# Mutating a minibinder against an Agrobacterium vitis DUF4304 protein

The target, a DUF4304 domain-containing protein from Agrobacterium vitis: MKQRNVKKISKMKAVKQQFHDRIEPLFMSWGLSQHPNKRSYFGASDHGFHYDFADVRDLSDVKLATFNIFQPYASLRIEGYRLGSFDDNIEDLPILLGIVKGSFVLRRNWAIWRPLDVTFSLRSHIEPSEIPQKAEALIDDVFKHIGKLHRYLYD

The starting binder, 86 residues long: SEFYELLIIELTLVVMTITRGQPVAEEEIKETVKNGRMRISALEEEKRKGEFDISNDELNKLKKIVDLIEQGKFFDAKDILVEVIN

This is the structural model for those sequences.
Amino acid sequence: MKQRNVKKISKMKAVKQQFHDRIEPLFMSWGLSQHPNKRSYFGASDHGFHYDFADVRDLSDVKLATFNIFQPYASLRIEGYRLGSFDDNIEDLPILLGIVKGSFVLRRNWAIWRPLDVTFSLRSHIEPSEIPQKAEALIDDVFKHIGKLHRYLYD
Amino acid sequence: SEFYELLIIELTLVVMTITRGQPVAEEEIKETVKNGRMRISALEEEKRKGEFDISNDELNKLKKIVDLIEQGKFFDAKDILVEVIN
Repeated sequence: MKQRNVKKISKMKAVKQQFHDRIEPLFMSWGLSQHPNKRSYFGASDHGFHYDFADVRDLSDVKLATFNIFQPYASLRIEGYRLGSFDDNIEDLPILLGIVKGSFVLRRNWAIWRPLDVTFSLRSHIEPSEIPQKAEALIDDVFKHIGKLHRYLYD
Repeated sequence: SEFYELLIIELTLVVMTITRGQPVAEEEIKETVKNGRMRISALEEEKRKGEFDISNDELNKLKKIVDLIEQGKFFDAKDILVEVIN
């Protein structure tokens, strides 16, 4: 299936702009900053946009977060990981969340019988003129739940 | 088709997260495989009824992606997924 190409602003760019306008400042206000590892992302890849964050103000309690926007529908993967102490070169700080249990994936609702209710994404068919409003609404939904990520990282 | 959209979203979230080096919980992977097969079956029914236009080739690719995810072959799954979404 192909994404429609006739619109002025894409779903991906609309959601990316909402992230930069609203989520990025919020993360910074918590104490997160762009991840110091040279291999981290803060921008585009072949498959989306990725924003890797770390809070390194207290090296005995390092916190990691990532905000990912994936093609083709601007599907969001938003995770946190409480790394704990780190005593090596800060440029070698892990940017990839480990396989270890204890990472946090942000979801709308927890429902075993309704896994789709937990997914943040735009849909394939959106009138081009509605893309800005739908992107804003998607990030509004993230804001309704983002407090769970804050509590996981900082409580 | 809603089944197709949700399938693409769910496969993308698992495959692309893992192949960039971030883990996905085993229970989420298992649920994705289970739901993926259910959605593919629904797509086959929609095709049979003439309600959704999808080739057998694309259906086979989607089935293979789900099988590869179940086998833990996430980079192989990514290669096929990229073909499907491009």

The binder's first helix lies across target strands carrying His50, Asp52, Asn68, Phe70 and Arg77, and reaches target loops bearing Tyr73 and Ser124. The following loop and helices 2 and 4 add further contacts.

All structures and outcomes here are computed by structure prediction, not measured. Each mutant is built on, and compared with, the best design so far: the template.

## Mutant 1: T17W/R20Q/E58L

Binder Thr17 rests against target Arg77, while binder Arg20 engages target His50, Asp52 and Asn68. Binder Glu58 has no stable partner. The mutant is predicted to stick far worse than the template. No reliable complex emerges, though losing arginine's reach and charge is a plausible cause.

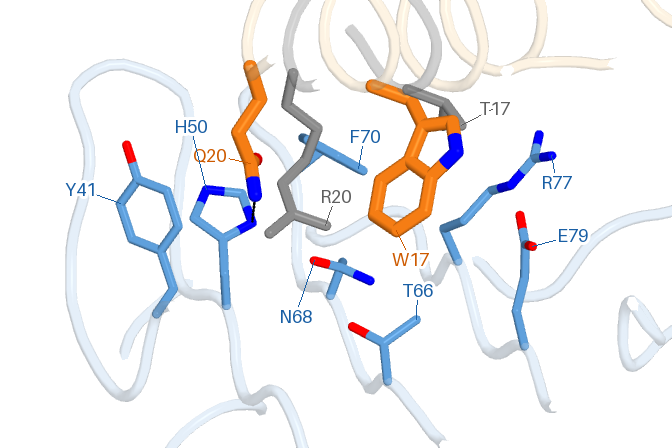
R20Q and T17W near target His50, Asn68 and Arg77, with old side chains gray, new ones orange and target residues blue. Only one of the repeated predictions is pictured each time, with dashes for its possible hydrogen bonds; only those that persist from model to model count as bonds in the text.

## Mutant 2: T12V/R39L

Binder Thr12 sits against target Phe70, and binder Arg39, in helix 2, makes no lasting contact. After T12V/R39L, the binder is predicted to bind tighter, and this becomes the template. Val12 keeps the contact, Leu39 finds target Leu116, and binder Leu13 gains target Thr119. Both mutations put nonpolar side chains against nonpolar partners, so either could be responsible.

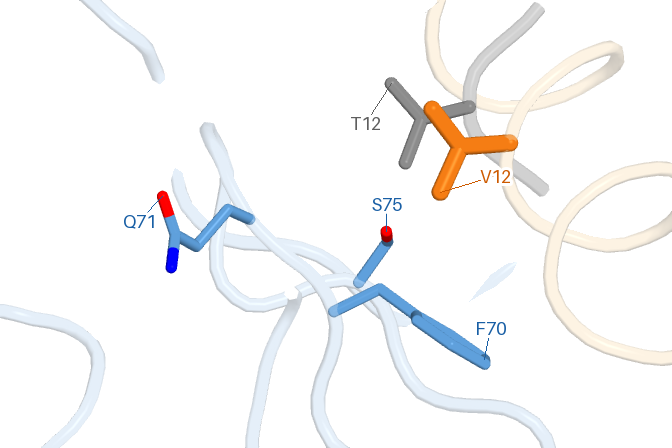
T12V beside target Phe70, Gln71 and Ser75.

## Mutant 3: E10Q/L13P/Q22R

Binder Glu10 has no regular partner, Leu13 covers target Phe70, Ser75, Arg77 and Thr119, and binder Gln22 only grazes the target. With these mutations, the binder is expected to bind worse. Arg22 forms a salt bridge with target Glu79, but Pro13 gives up target Arg77 and Thr119. Proline lacks the backbone NH a helix needs, making it the likeliest culprit.

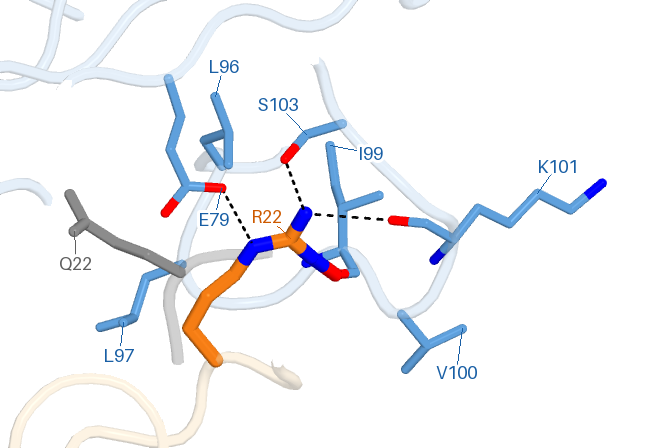
Q22R with target Glu79, Leu96, Leu97, Ile99 and Ser103.

## Mutant 4: E5M/M16H

Binder Glu5 lies against target Tyr73 and hydrogen-bonds to Ser124; binder Met16 touches target His47 and Phe70. The binder bearing E5M/M16H is modelled as sticking much less well, with no dependable placement. Methionine cannot replace glutamate's hydrogen bonding, and histidine may suit the aromatic patch poorly.

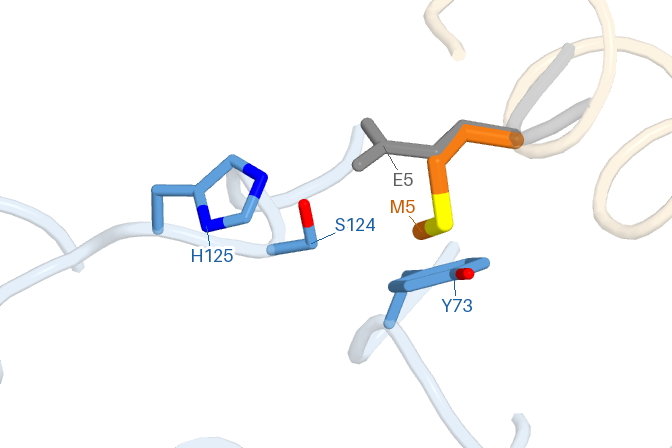
E5M, overlaid on the template's pose, near target Tyr73 and Ser124.

## Mutant 5: T17W/R20L

Binder Thr17 contacts target Arg77; binder Arg20 leans on target Tyr41 and His50 and hydrogen-bonds to Asn68. After these changes, predicted binding is far looser. Trp17 spreads across the target's strands and Leu20 meets target Tyr41, His50 and Phe70, but the hydrogen bond is gone. Extra packing apparently cannot replace it, or tryptophan crowds the site.

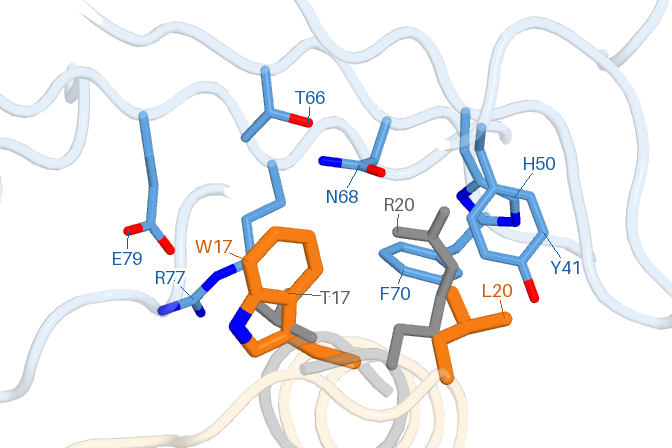
R20L and T17W among target Tyr41, His50, Asn68, Phe70 and Arg77.

## Mutant 6: E10Q/Q22R/D79K

Binder Glu10 and Asp79 lack steady partners, and Gln22, in the loop, brushes target Asp52, Thr66, Asn68 and Ile95. If these mutations are made, the binder should bind better, according to the model, and all three join the template.

Gln10 hydrogen-bonds to the backbone of target Leu116. Arg22 pairs with target Asp52 and bonds to the Ile95 backbone, while Lys79 stays clear of the target. These polar links may explain the gain, and their appearance without L13P deepens the suspicion against mutant 3's proline.

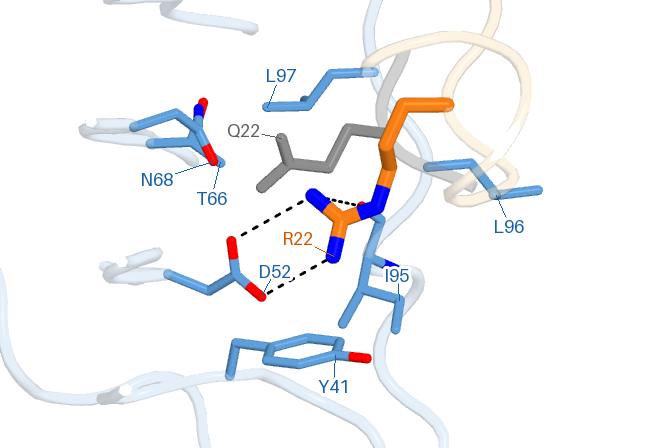
Q22R with target Asp52, Ile95 and Leu96.

## Mutant 7: E5F/L6M

Binder Glu5 nestles against target Tyr73, Arg123 and Ser124, hydrogen-bonding to the serine's side chain and backbone. Binder Leu6 touches target Asp117. This mutant is predicted to stick far worse. Phe5 and Met6 both reach target Leu116, but the binder shifts and its Ile9 leaves target Tyr73. The lost hydrogen bonds may have held this end of the helix in register.

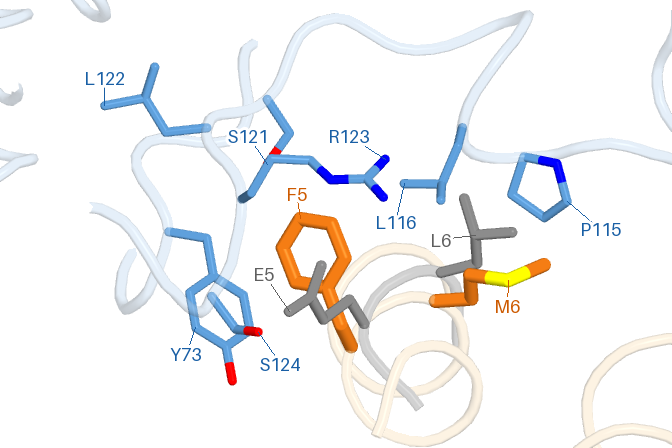
E5F and L6M near target Tyr73, Leu116, Arg123 and Ser124.

## Mutant 8: E2H/A25D/E31K

Binder Glu2 and Glu31 form salt bridges with target Arg114 and Arg107, respectively; binder Ala25 has no consistent contact. Afterwards, the binder is expected to bind much more loosely, and the model cannot place it reliably. One suspect is Lys31, which would bring positive charge toward target Arg107.

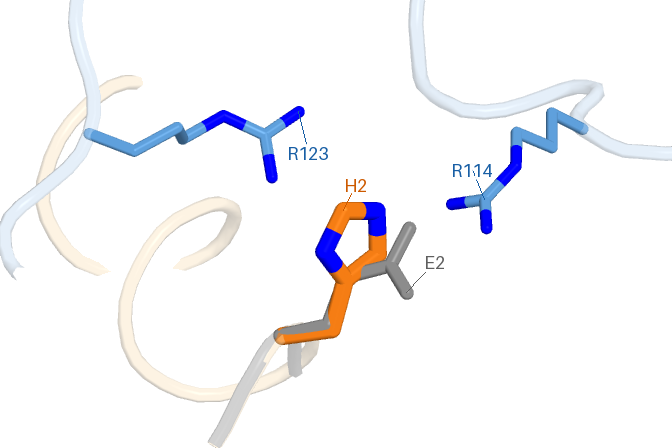
E2H, overlaid on the template's pose, near target Arg114 and Arg123.

## Mutant 9: E2Q/A42M

Binder Glu2 pairs with target Arg114, while binder Ala42, in helix 2, has no stable partner. With E2Q/A42M, the binder is expected to bind better, so both are carried forward. Gln2 merely skims target Arg123, and Met42 makes no lasting target contact. The contacts do not explain the gain, but that salt bridge appears dispensable.

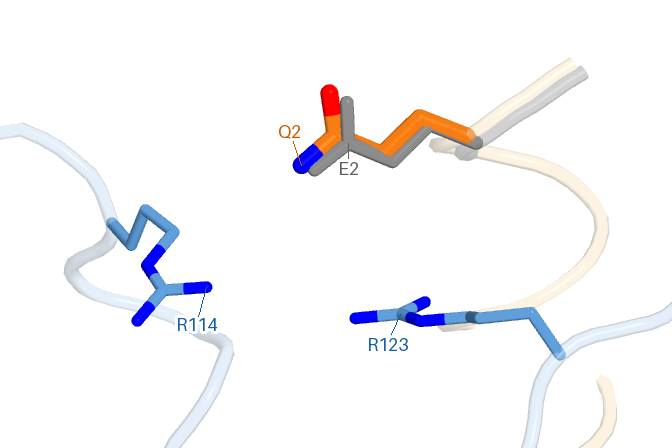
E2Q near target Arg114 and Arg123.

## Mutant 10: E5L/R20V

Binder Glu5 hydrogen-bonds to the backbone of target Ser124, and binder Arg20 to target His50 and Asn68. The mutant's predicted grip is far weaker than the template's, with no trustworthy pose. Neither new side chain can hydrogen-bond, which probably loosens both ends of helix 1.

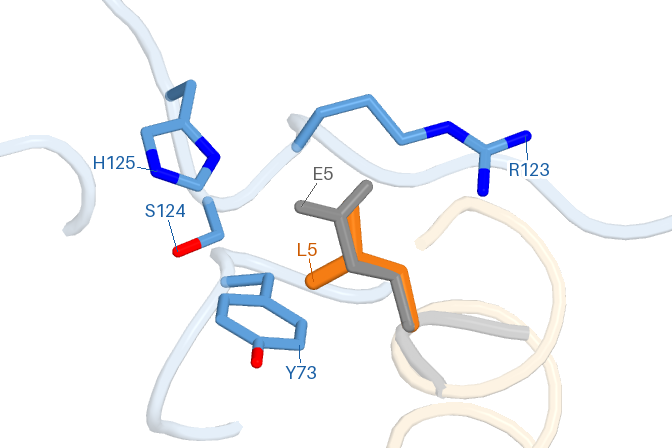
E5L, overlaid on the template's pose, near target Tyr73, Arg123 and Ser124.

## Mutant 11: V12T/L13D/K49R

Binder Val12 and Leu13 share target Phe70, with Leu13 also reaching Ser75, Arg77 and Thr119. Binder Lys49 has no regular partner. After these mutations, the binder is predicted to bind more loosely. Asp13 gains salt bridges to target Arg77 and Arg107 but leaves Phe70, as does binder Arg20. Nonpolar coverage of that ring seems worth more than the new charge pairs.

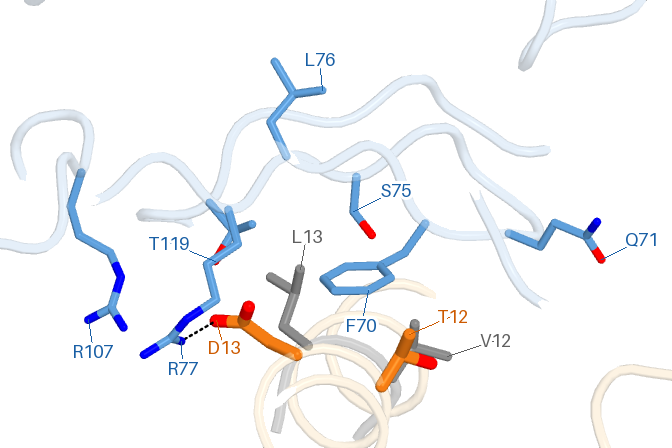
L13D and V12T with target Phe70, Arg77 and Arg107.

## Mutant 12: E5I/P23D

Binder Glu5 bonds to target Ser124, and binder Pro23 lies against target Gly98 and Ile99. If E5I/P23D is made, modelled binding is much worse, and no convincing complex forms. The swaps would put a nonpolar group at a hydrogen-bonding site and a charge against a nonpolar loop; either could hurt.

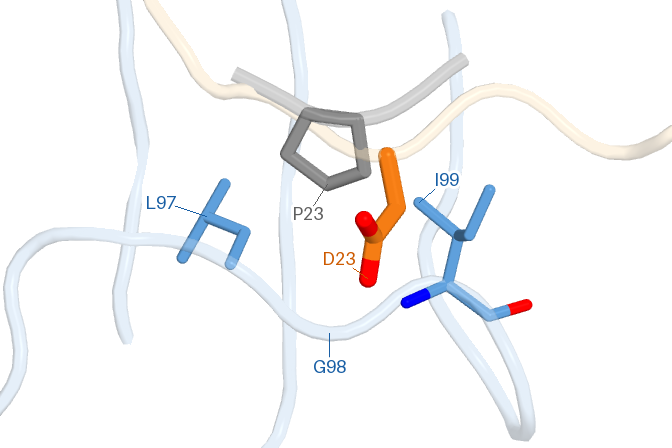
P23D, overlaid on the template's pose, near target Leu97, Gly98 and Ile99.

## Mutant 13: V24W/E31W

Binder Val24 just reaches target Arg77, and binder Glu31 pairs with target Arg107. The double-tryptophan binder is predicted to stick far worse. Trp24 settles against target Arg77, but binder Thr17 loses that contact, and Trp31 finds no partner. Crowding and the missing salt bridge may both contribute.

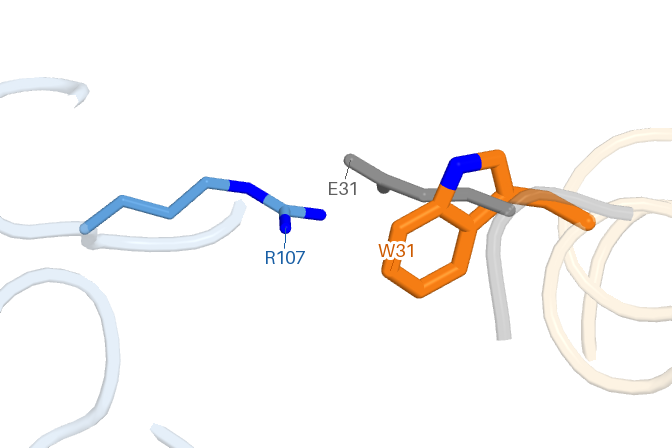
E31W near target Arg107.

## Mutant 14: V24P/L39F

Binder Val24 grazes target Arg77, and binder Leu39 rests on target Leu116. After V24P/L39F, the binder is modelled as binding far more loosely. Neither newcomer holds a target contact, and the binder shifts: its Arg20 leaves target Phe70 and takes over target Asp52 from binder Arg22. Proline may reshape the loop, or phenylalanine may fit leucine's space poorly.

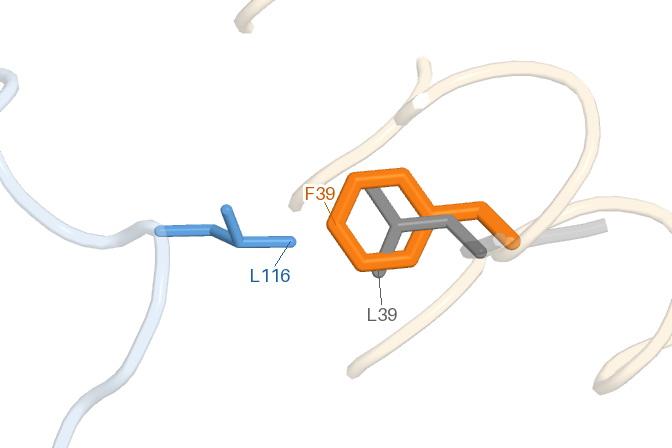
L39F near target Leu116.

## Mutant 15: R20E/V24I

Binder Arg20 hydrogen-bonds to target His50 and Asn68 and lies against Phe70; binder Val24 skims target Arg77. With these changes, the binder is expected to bind much worse. Ile24 meets target Arg77, and Glu20 bonds to target Ser45 and His50 but misses Asn68. A shorter, negative side chain probably suits the neighborhood of target Asp52 poorly.

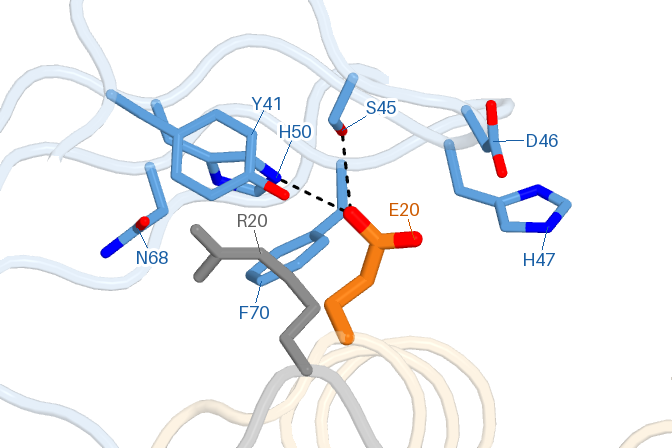
R20E among target Ser45, His47, His50, Asn68 and Phe70.

## Mutant 16: E5K/I85G

Binder Glu5 sits against target Tyr73, Arg123 and Ser124, and binder Ile85, in helix 4, touches target Pro72. The mutant sticks far worse in the prediction, which yields no reliable placement. Lysine cannot accept a hydrogen bond and may repel target Arg123, while glycine has no side chain to offer Pro72.

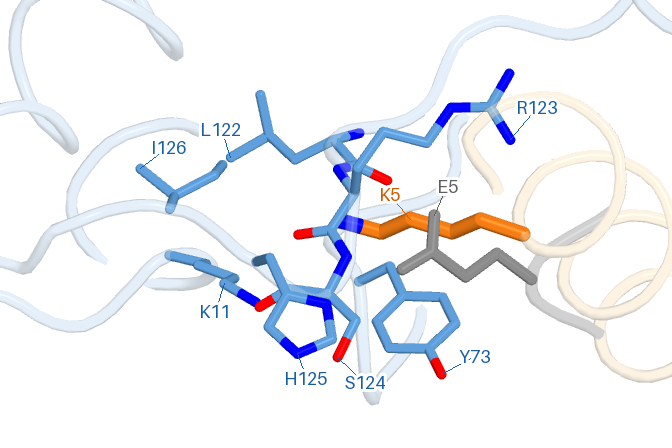
E5K, overlaid on the template's pose, near target Tyr73, Arg123 and Ser124.

## Mutant 17: E5I/P23L/V82Y

Binder Glu5 bonds to target Ser124, binder Pro23 meets target Gly98 and Ile99, and binder Val82 brushes target His47. Afterwards, computed binding is much looser, and the pose is uncertain. E5I, shared with mutant 12, is a natural suspect, although both mutants also remove Pro23.

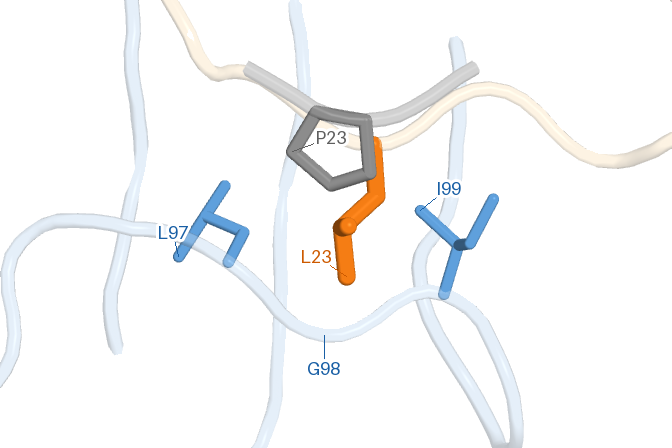
P23L, overlaid on the template's pose, near target Leu97, Gly98 and Ile99.

## Mutant 18: R20K/A25S

Binder Arg20 engages target His50, Asn68 and Phe70, while binder Ala25 has no steady partner. If R20K/A25S is made, the binder is predicted to bind far worse, with no dependable pose. Lysine keeps the charge, so arginine's flat, multiply hydrogen-bonding tip may be what matters, though A25S could contribute.

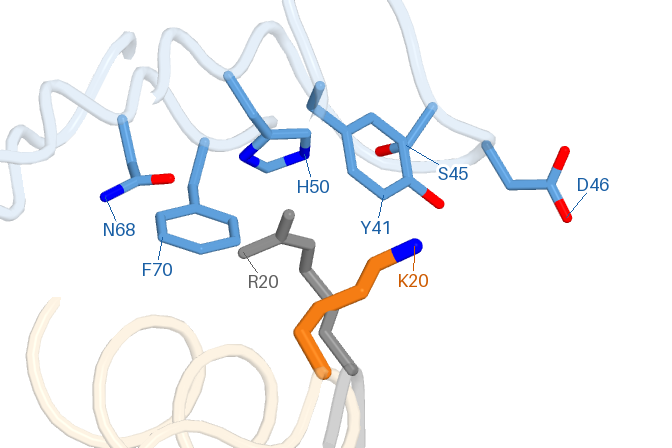
R20K, overlaid on the template's pose, near target His50, Asn68 and Phe70.

## What the target wants

The best design is mutant 9, carrying E2Q/E10Q/T12V/Q22R/R39L/A42M/D79K. It has a confidently modelled interface and is predicted to bind far better than the starting binder.

Its sequence: SQFYELLIIQLVLVVMTITRGRPVAEEEIKETVKNGRMLISMLEEEKRKGEFDISNDELNKLKKIVDLIEQGKFFDAKKILVEVIN

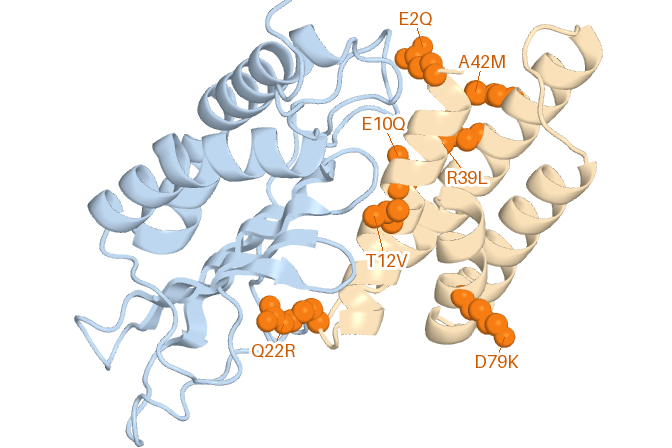
The final complex, with the target pale blue, the binder pale orange and side chains that differ from the start as orange spheres.

The predictions favor a first helix with a polar anchor near each end: binder Glu5 at target Ser124, and binder Arg20 at target His50 and Asn68. Every mutant replacing either fares far worse, although each carries other mutations too.

Between the anchors, the models favor nonpolar side chains, with binder Ile8 and Ile9 against target Tyr73, and binder Val12, Leu13 and Met16 covering target Phe70. Binder Pro23, Leu39 and Ile85 extend this packing to target Ile99, Leu116 and Pro72, respectively.

Around the edge, the favored design offers complementary polar groups: binder Gln10 to the target's Leu116 backbone, binder Arg22 to target Asp52, and binder Glu28 and Glu31 to target Arg77 and Arg107.

The predictions argue against replacing either anchor, even with the same charge at 20, and against proline or aspartate at binder position 13, tryptophan at 17 or 24, and losing the acid at 31. Added bulk or salt bridges do not appear to compensate when the central contacts suffer.